# Shaping a minibinder against a fungal CENP-V/GFA domain

Our target was a CENP-V/GFA domain-containing protein from the fungal order Botryosphaeriales, and the sequence we used may be just one domain of it.

Target sequence: MSSDNLITYRGNCHCGQVKFTAALRDIRTYPIIRCNCSICTKNGYLLVYPKRENVKFISGEDSLSDYLFATKTKPHRFCRNCGTSILIDFEKADVEALRSIFAVNLRTFVDIEDVMNELQFRDVDGKSKCNPPYQVPF

The site combined loops bearing the target's Tyr49, Lys74, Asp94 and Val95, a helix carrying Leu98, and strands contributing Ile33 and Arg122. A 75-residue minibinder lay across it, mainly through its third helix.

Starting design: GLLSSVSAKAIAEAETEEEFRRLARQLAEELRRIEESGDPEALSREERDELFILLHYIAQEGGEEFVDDFRSALQ

Backbone model:
Amino acid sequence: MSSDNLITYRGNCHCGQVKFTAALRDIRTYPIIRCNCSICTKNGYLLVYPKRENVKFISGEDSLSDYLFATKTKPHRFCRNCGTSILIDFEKADVEALRSIFAVNLRTFVDIEDVMNELQFRDVDGKSKCNPPYQVPF
Amino acid sequence: GLLSSVSAKAIAEAETEEEFRRLARQLAEELRRIEESGDPEALSREERDELFILLHYIAQEGGEEFVDDFRSALQ
Repeated sequence: MSSDNLITYRGNCHCGQVKFTAALRDIRTYPIIRCNCSICTKNGYLLVYPKRENVKFISGEDSLSDYLFATKTKPHRFCRNCGTSILIDFEKADVEALRSIFAVNLRTFVDIEDVMNELQFRDVDGKSKCNPPYQVPF
Repeated sequence: GLLSSVSAKAIAEAETEEEFRRLARQLAEELRRIEESGDPEALSREERDELFILLHYIAQEGGEEFVDDFRSALQ
């Protein structure tokens, strides 16, 4: 998409070590993804999908740690100091088109709580599509 | 494999809305062709899951009209 219709959003982890920008179409003009699968539920993800080239770390990229599970090809990156979940990296995905994007946690955007009621959400039933199903670890 | 020859690779690299829509349509047509083949293993489980993720990107980039077509083909 043309850069002329992108808005630059700032994001940060709670402790402030990780700071970044994401350029996206106006987040009020499309549904934000809210998946019910186990990892999305536990991390509280609300997902937007910027192109990789449109995400810039201002500082603290080296403060991120990776959580890997299942196929271990899609790191869930979080601030190792405060635990804030930042994004999912698709660089090693099998589908090549996916390698050019991130899934970014909208909850990390500056002042997002002030506009939350203006956003549209799409509920996605990822739980039904998990294979194997998530096993409760008790 | 078959999916690497689909225009899906170029969708995230599209620079205009017209190019994006053309590539999204091409992907939908390729997925429909795969579905019509009747081969449940034409796409791996990993590819199916990842194409579902790609649907979210497509929807957010203005390709909402393709979402139902993709979802049907990926069942």

All structures and outcomes here were computed, so take every effect on binding as a prediction. At each step, a script altered the best design so far, which we called the parent sequence.

## 1. Glu50 to Leu

We began with Glu50 to Leu in the binder's third helix, which was predicted to weaken binding sharply. Glu50 had formed a salt bridge with the target's Lys74 and hydrogen bonds to the backbone of Asp94 and Val95. Leucine can do neither, which may explain why no reliable complex emerged.

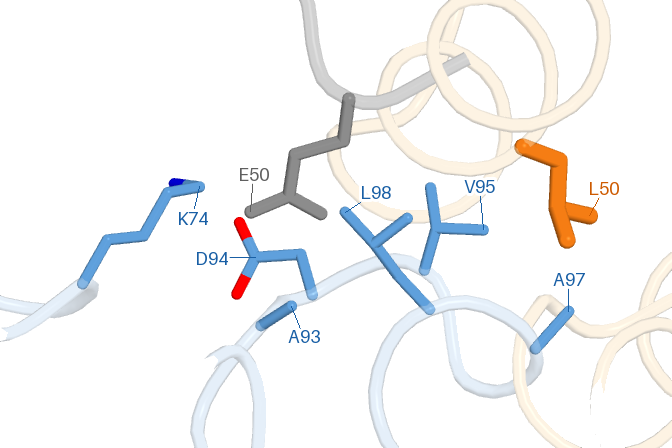
Glu50 to Leu, overlaid on the parent's pose near target Lys74, Asp94 and Val95, with the old side chain gray, the new one orange and target residues blue. Throughout, dashed lines are the polar contacts of just the one model drawn; some don't hold up in repeat predictions, and the text doesn't count them.

## 2. Ala12 to Tyr, Leu51 to Trp, His56 to Trp

These substitutions left the binder about as potent as the parent sequence, by prediction. Tyr12 gained contacts around the target's Ala97 and Ile101, Trp51 stayed against Val95, and Trp56 additionally reached Arg122. But the binder's Gln60 lost hydrogen bonds, perhaps offsetting the extra packing. We kept the parent.

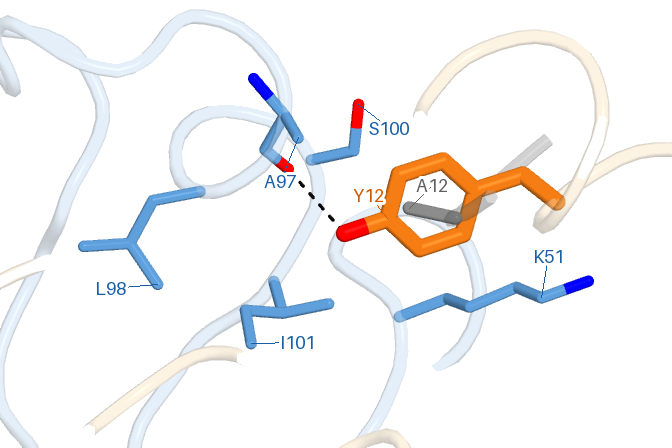
Ala12 to Tyr, with target Lys51, Ala97, Ser100 and Ile101.

## 3. Glu46 to Leu

For Glu46 to Leu, in the third helix, the computed effect was unfavorable. Leucine still touched the target's Thr71 and Asp94 but gave up a salt bridge to Lys74. Losing that pairing without a replacement probably outweighed any relief from repulsion by Asp94.

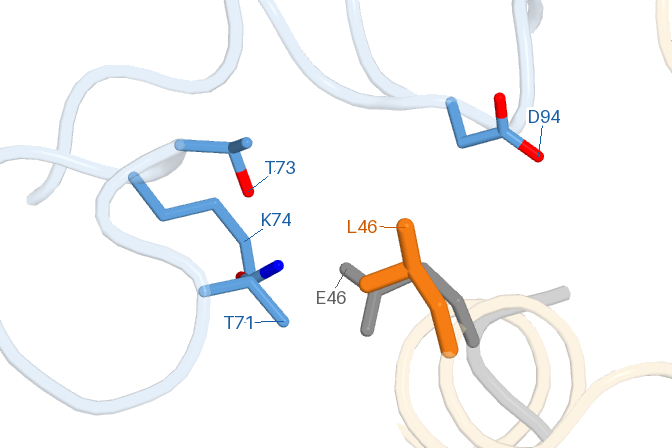
Glu46 to Leu, with target Thr71, Lys74 and Asp94.

## 4. Glu13 to Gln, Thr16 to Ile, Glu50 to Val

Together, these were predicted to weaken binding greatly, and no dependable pose was found. The binder's Glu13 and Thr16 had only grazed the target. Losing the polar bonds of Glu50 was the likeliest cause, though it wasn't isolated here.

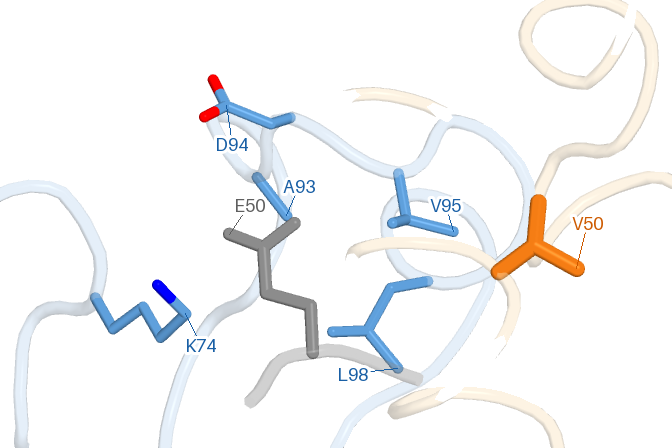
Glu50 to Val, overlaid on the parent's pose near target Lys74, Asp94 and Val95.

## 5. Glu15 to Met, Arg45 to Leu, Glu46 to Gln

This set made the binder far less potent than its parent in the model. Met15 gained a backbone hydrogen bond with the target's Met1, Leu45 stayed against Asn131, and Gln46 hydrogen-bonded to Asp94. However, binder positions 46 and 50 both lost their salt bridges to target Lys74, a plausible source of the damage.

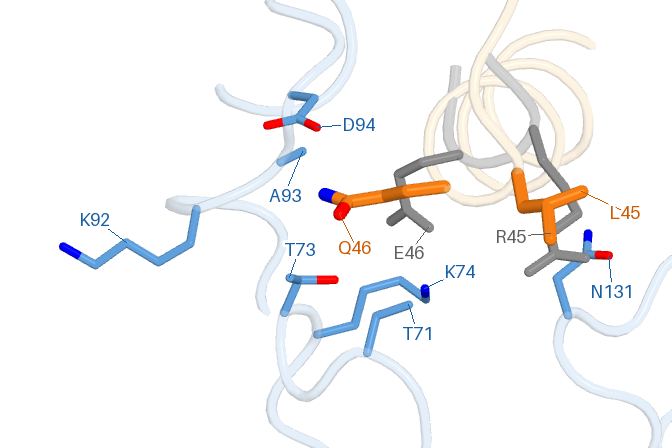
Glu46 to Gln and Arg45 to Leu, with target Lys74, Asp94 and Asn131.

## 6. Lys9 to Gln, Glu47 to Lys, Gly62 to Asp

The predicted effect here was strongly unfavorable. The binder's Lys9 had rested against the target's Glu96 and Glu47 against Val95, while Gly62 had brushed Arg25. Each substitution altered a charge, but without a trustworthy pose we couldn't assign blame.

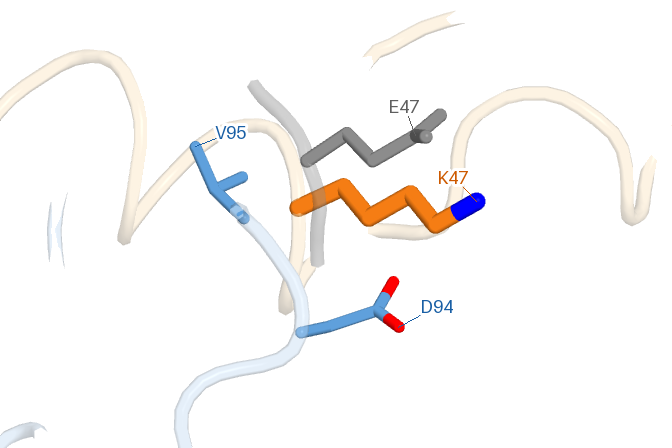
Glu47 to Lys, with target Asp94 and Val95.

## 7. Ala12 to Val, Glu46 to Ala, Asp49 to Glu

These substitutions were predicted to strengthen binding, and the variant became the parent sequence. In the first helix, Val12 added packing against the target's Lys51 and Ala97. Ala46 surrendered its salt bridge to target Lys74, but the binder's Glu49, one carbon longer than aspartate, formed its own and hydrogen-bonded to the backbone of Asn131.

The binder's Arg45 also engaged target Cys130 and Pro133. Moving the acid may have satisfied Lys74 while easing repulsion from Asp94, though no single substitution could claim the gain.

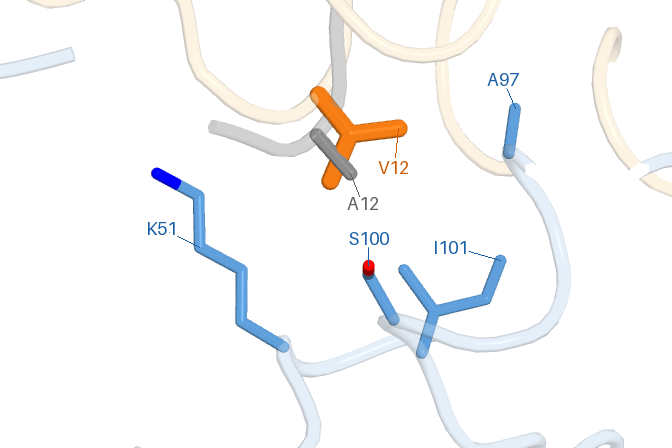
Ala12 to Val, with target Lys51 and Ala97.

## 8. Glu15 to Ala, Leu51 to Met, Glu61 to Val

Relative to the new parent, this binder was expected to be much less potent. Ala15 remained peripheral, Met51 kept the contact with target Val95, and Val61 touched Met1 while hydrogen-bonding to Arg25 through its backbone. These contacts didn't explain the drop.

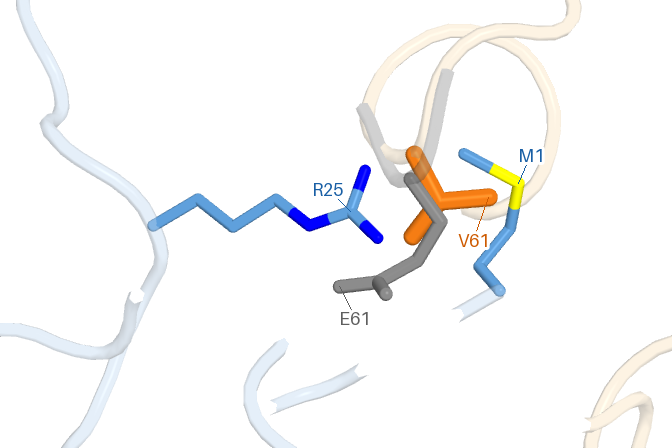
Glu61 to Val, with target Met1 and Arg25.

## 9. Tyr57 to Phe

Tyr57 to Phe, in the third helix, had essentially no computed effect. The ring still lay against the target's Tyr49 and Ile101 and now touched Lys51, suggesting that the hydroxyl contributed little. The parent kept its tyrosine.

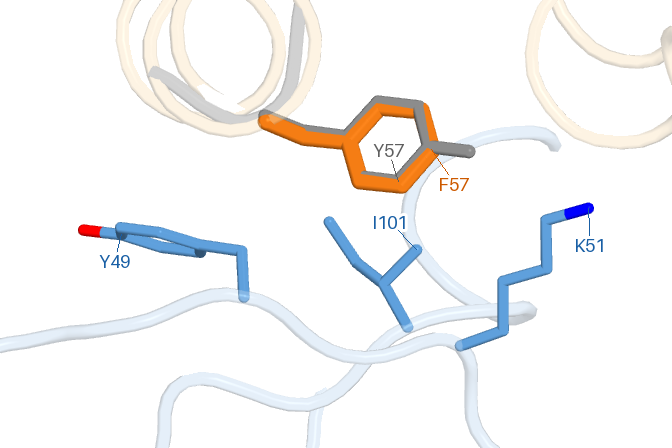
Tyr57 to Phe, with target Tyr49, Lys51 and Ile101.

## 10. Ser7 to Leu

Ser7 to Leu, in the first helix, was predicted to strengthen binding, and we carried it forward. Neither residue made lasting contact with the target, so the interface offered no direct explanation. Leucine favors helices more than serine does and may have steadied the binder.

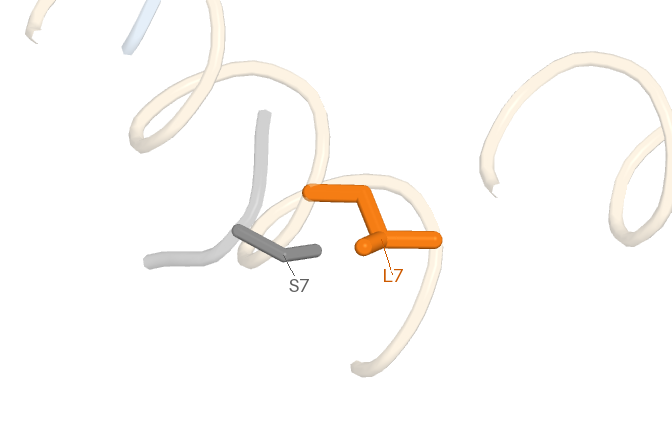
Ser7 to Leu, with no target residue near enough to show.

## 11. Tyr57 to Phe

On the updated parent, Tyr57 to Phe left the binder about equally potent by prediction. Both rings met the target's Tyr49, Lys51 and Ile101, so the hydroxyl again seemed dispensable. Tyrosine stayed.

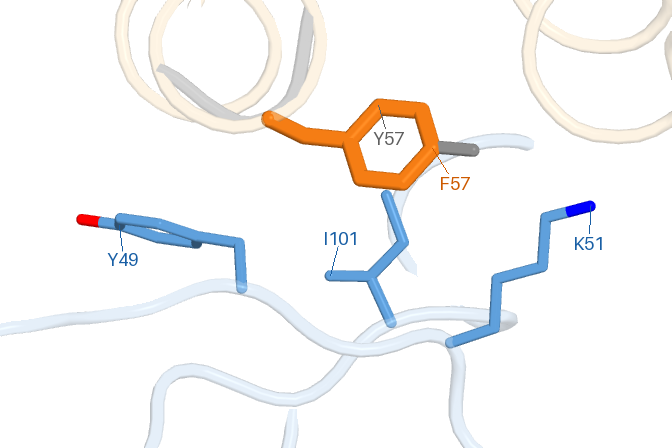
Tyr57 to Phe, with target Tyr49, Lys51 and Ile101.

## 12. Glu50 to Met, Tyr57 to Glu, Gln60 to Trp

The computed effect was severely unfavorable, with no credible pose. The binder lost the Glu50 carboxylate, the Tyr57 ring and the Gln60 amide, which had hydrogen-bonded to the backbone of target Pro31, Leu47 and Tyr49. Any of these losses could have mattered.

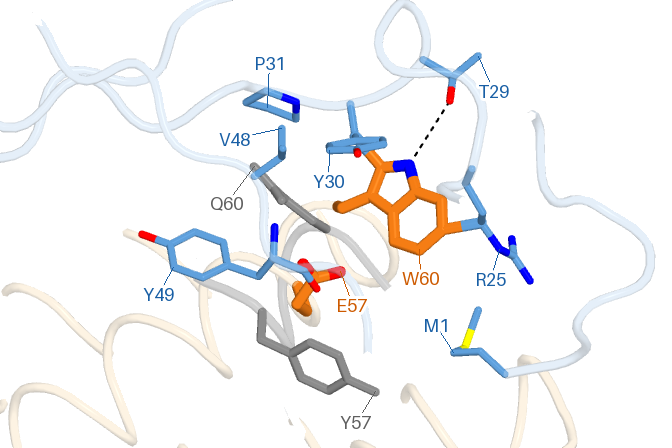
Gln60 to Trp and Tyr57 to Glu, with target Tyr30, Pro31 and Tyr49.

## 13. Glu47 to Tyr, Gln60 to Leu, Val67 to Trp

This combination was predicted to weaken binding substantially. Tyr47 reached the target's Lys129, and Trp67, in the fourth helix, spread over Ile33, Arg122 and Val124. Leu60 nestled against target Tyr30 and Tyr49 but lost glutamine's hydrogen bonds. Added hydrophobic contact apparently couldn't make up for them.

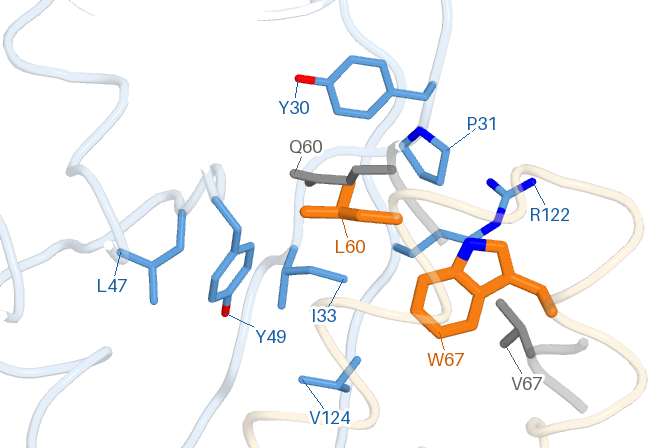
Gln60 to Leu and Val67 to Trp, with target Tyr30, Ile33, Tyr49 and Arg122.

## 14. Glu50 to Leu

Glu50 to Leu made the modelled binder far less potent than the current parent. This time we had a pose: leucine touched the target's Val95 and Leu98, but the Lys74 salt bridge and the hydrogen bonds to the target's backbone were gone. As a lone substitution, it argued strongly for the carboxylate.

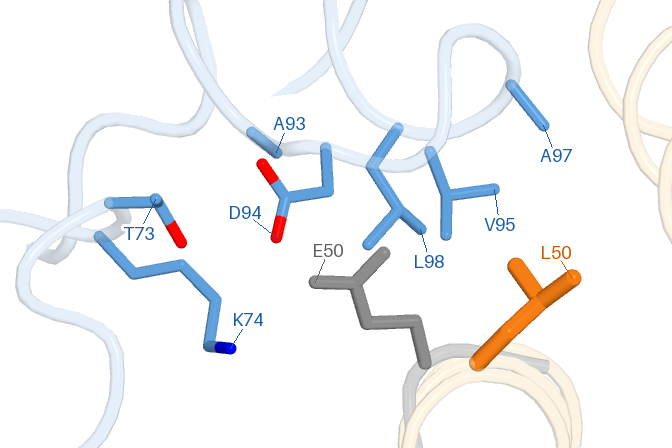
Glu50 to Leu, with target Lys74, Asp94, Val95 and Leu98.

## 15. Glu50 to Met, Glu61 to Arg, Gly62 to Asn

Here the predicted effect was unfavorable. Met50, like leucine, kept only the packing against target Val95 and Leu98. Arg61 brought positive charge near the target's Lys51, while Asn62 touched Arg25. The contacts didn't show why this decline was milder than with leucine alone.

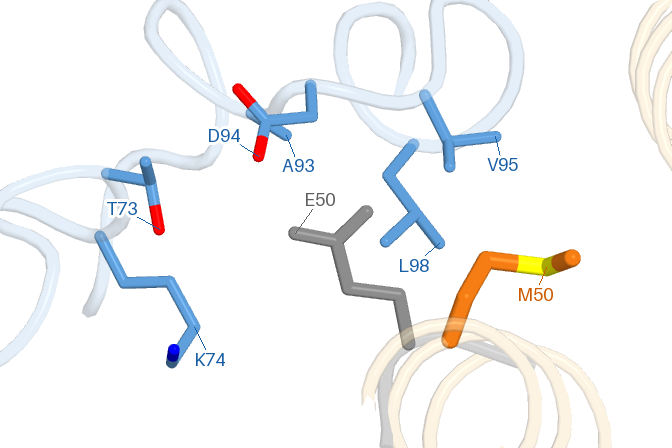
Glu50 to Met, with target Lys74, Val95 and Leu98.

## 16. Glu17 to Asp

Glu17 to Asp, in the second helix, left predicted binding about as it was. The shorter acid touched the target's Met1, where glutamate had no persistent contact. That peripheral touch seemed to count for little, and we didn't keep it.

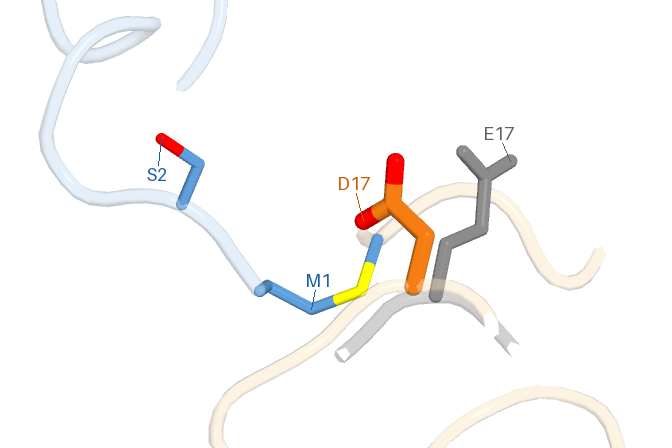
Glu17 to Asp, with target Met1 and Ser2.

## 17. Ala46 to Leu, Glu50 to Lys, Leu74 to Trp

These were expected to make the binder much less potent than its parent. Leu46 only skimmed the target, and Trp74 met its Val124. Lys50 formed a salt bridge with target Asp94 but lost the Lys74 pairing and the backbone hydrogen bonds. The new bridge was probably a poor trade, though the other substitutions may have contributed.

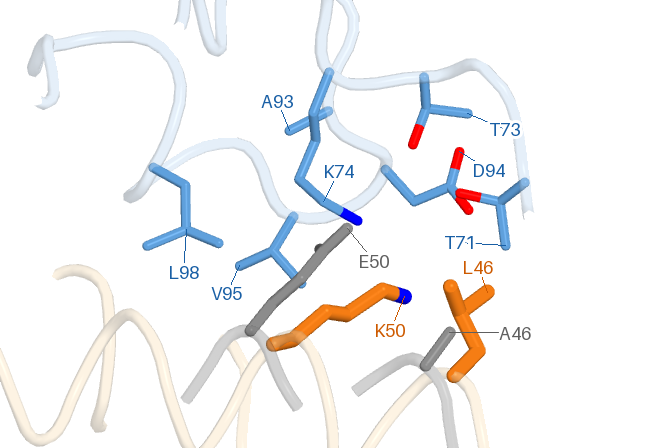
Glu50 to Lys and Ala46 to Leu, with target Lys74, Asp94 and Val95.

## 18. Glu15 to Lys

Glu15 to Lys had no appreciable computed effect. This binder loop position had brushed the target's Met1 and Ser2 and now brushed only Ser2, so its charge appeared unimportant. The parent stood.

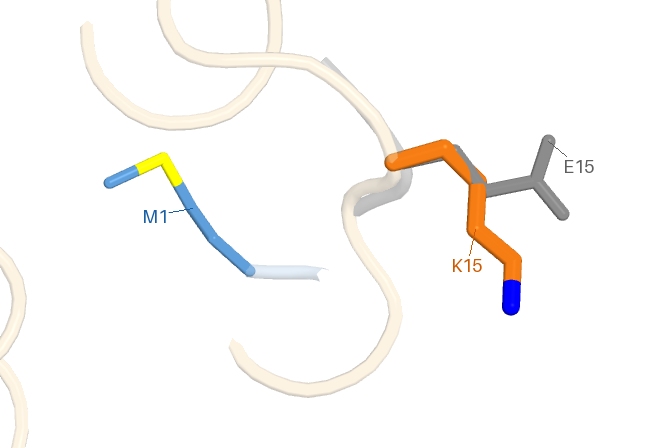
Glu15 to Lys, with target Met1.

## 19. Lys9 to Arg, Gln60 to Asn, Glu64 to Tyr

This set was predicted to weaken binding markedly. Arg9 preserved a salt bridge to the target's Glu96. Asn60 still bonded to the backbone of target Tyr49 but, likely being too short, missed Pro31 and Leu47. Tyr64 exchanged a salt bridge with target Arg122 for packing on Tyr30 and Pro31. Either loss could have been costly.

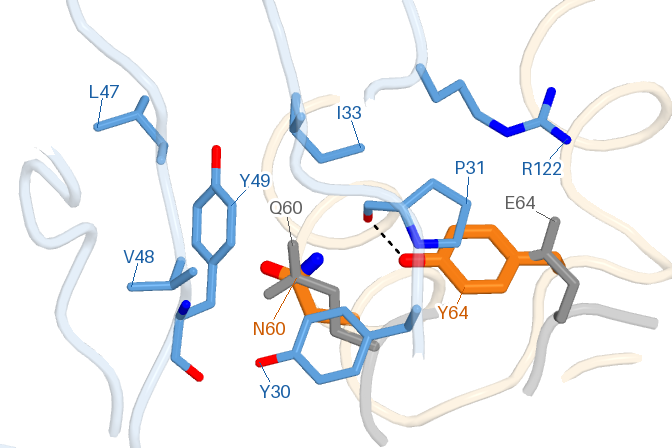
Gln60 to Asn and Glu64 to Tyr, with target Pro31, Leu47, Tyr49 and Arg122.

## What this target wanted

The best design came from step 10 and carried Ser7 to Leu, Ala12 to Val, Glu46 to Ala and Asp49 to Glu. It had a confidently modelled interface and was predicted to bind far better than the starting design.

Final design: GLLSSVLAKAIVEAETEEEFRRLARQLAEELRRIEESGDPEALSRAEREELFILLHYIAQEGGEEFVDDFRSALQ

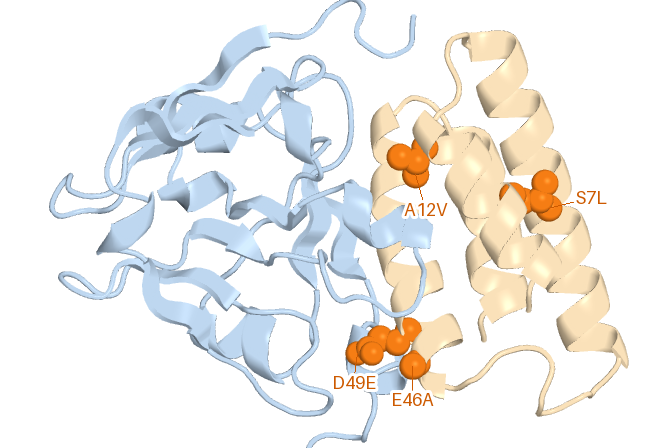
The final complex, with the target pale blue, the binder pale orange and side chains that differ from the start as orange spheres.

Above all, the predictions favored glutamate at binder position 50, pairing with target Lys74 and bonding to the backbone of Asp94 and Val95. They also favored a second acid reaching Lys74, from position 49 in the best design, with alanine at 46. Glutamine at 60 appeared to have the length and polarity to satisfy the target's backbone, although it was never changed alone.

Between these anchors, the binder's Leu51, Ile53 and Leu54 covered the target's Val95, Phe90 and Leu98, and either tyrosine or phenylalanine served at 57. At the edges, binder Lys9 and Glu64 paired with target Glu96 and Arg122, while Val12 added packing and Leu7 seemed to help indirectly.

The predictions argued against hydrophobic or positive residues at 50, against replacing Gln60, and against removing a partner of target Lys74 without supplying another. Extra bulk brought no predicted gain when those polar bonds were lost along the way.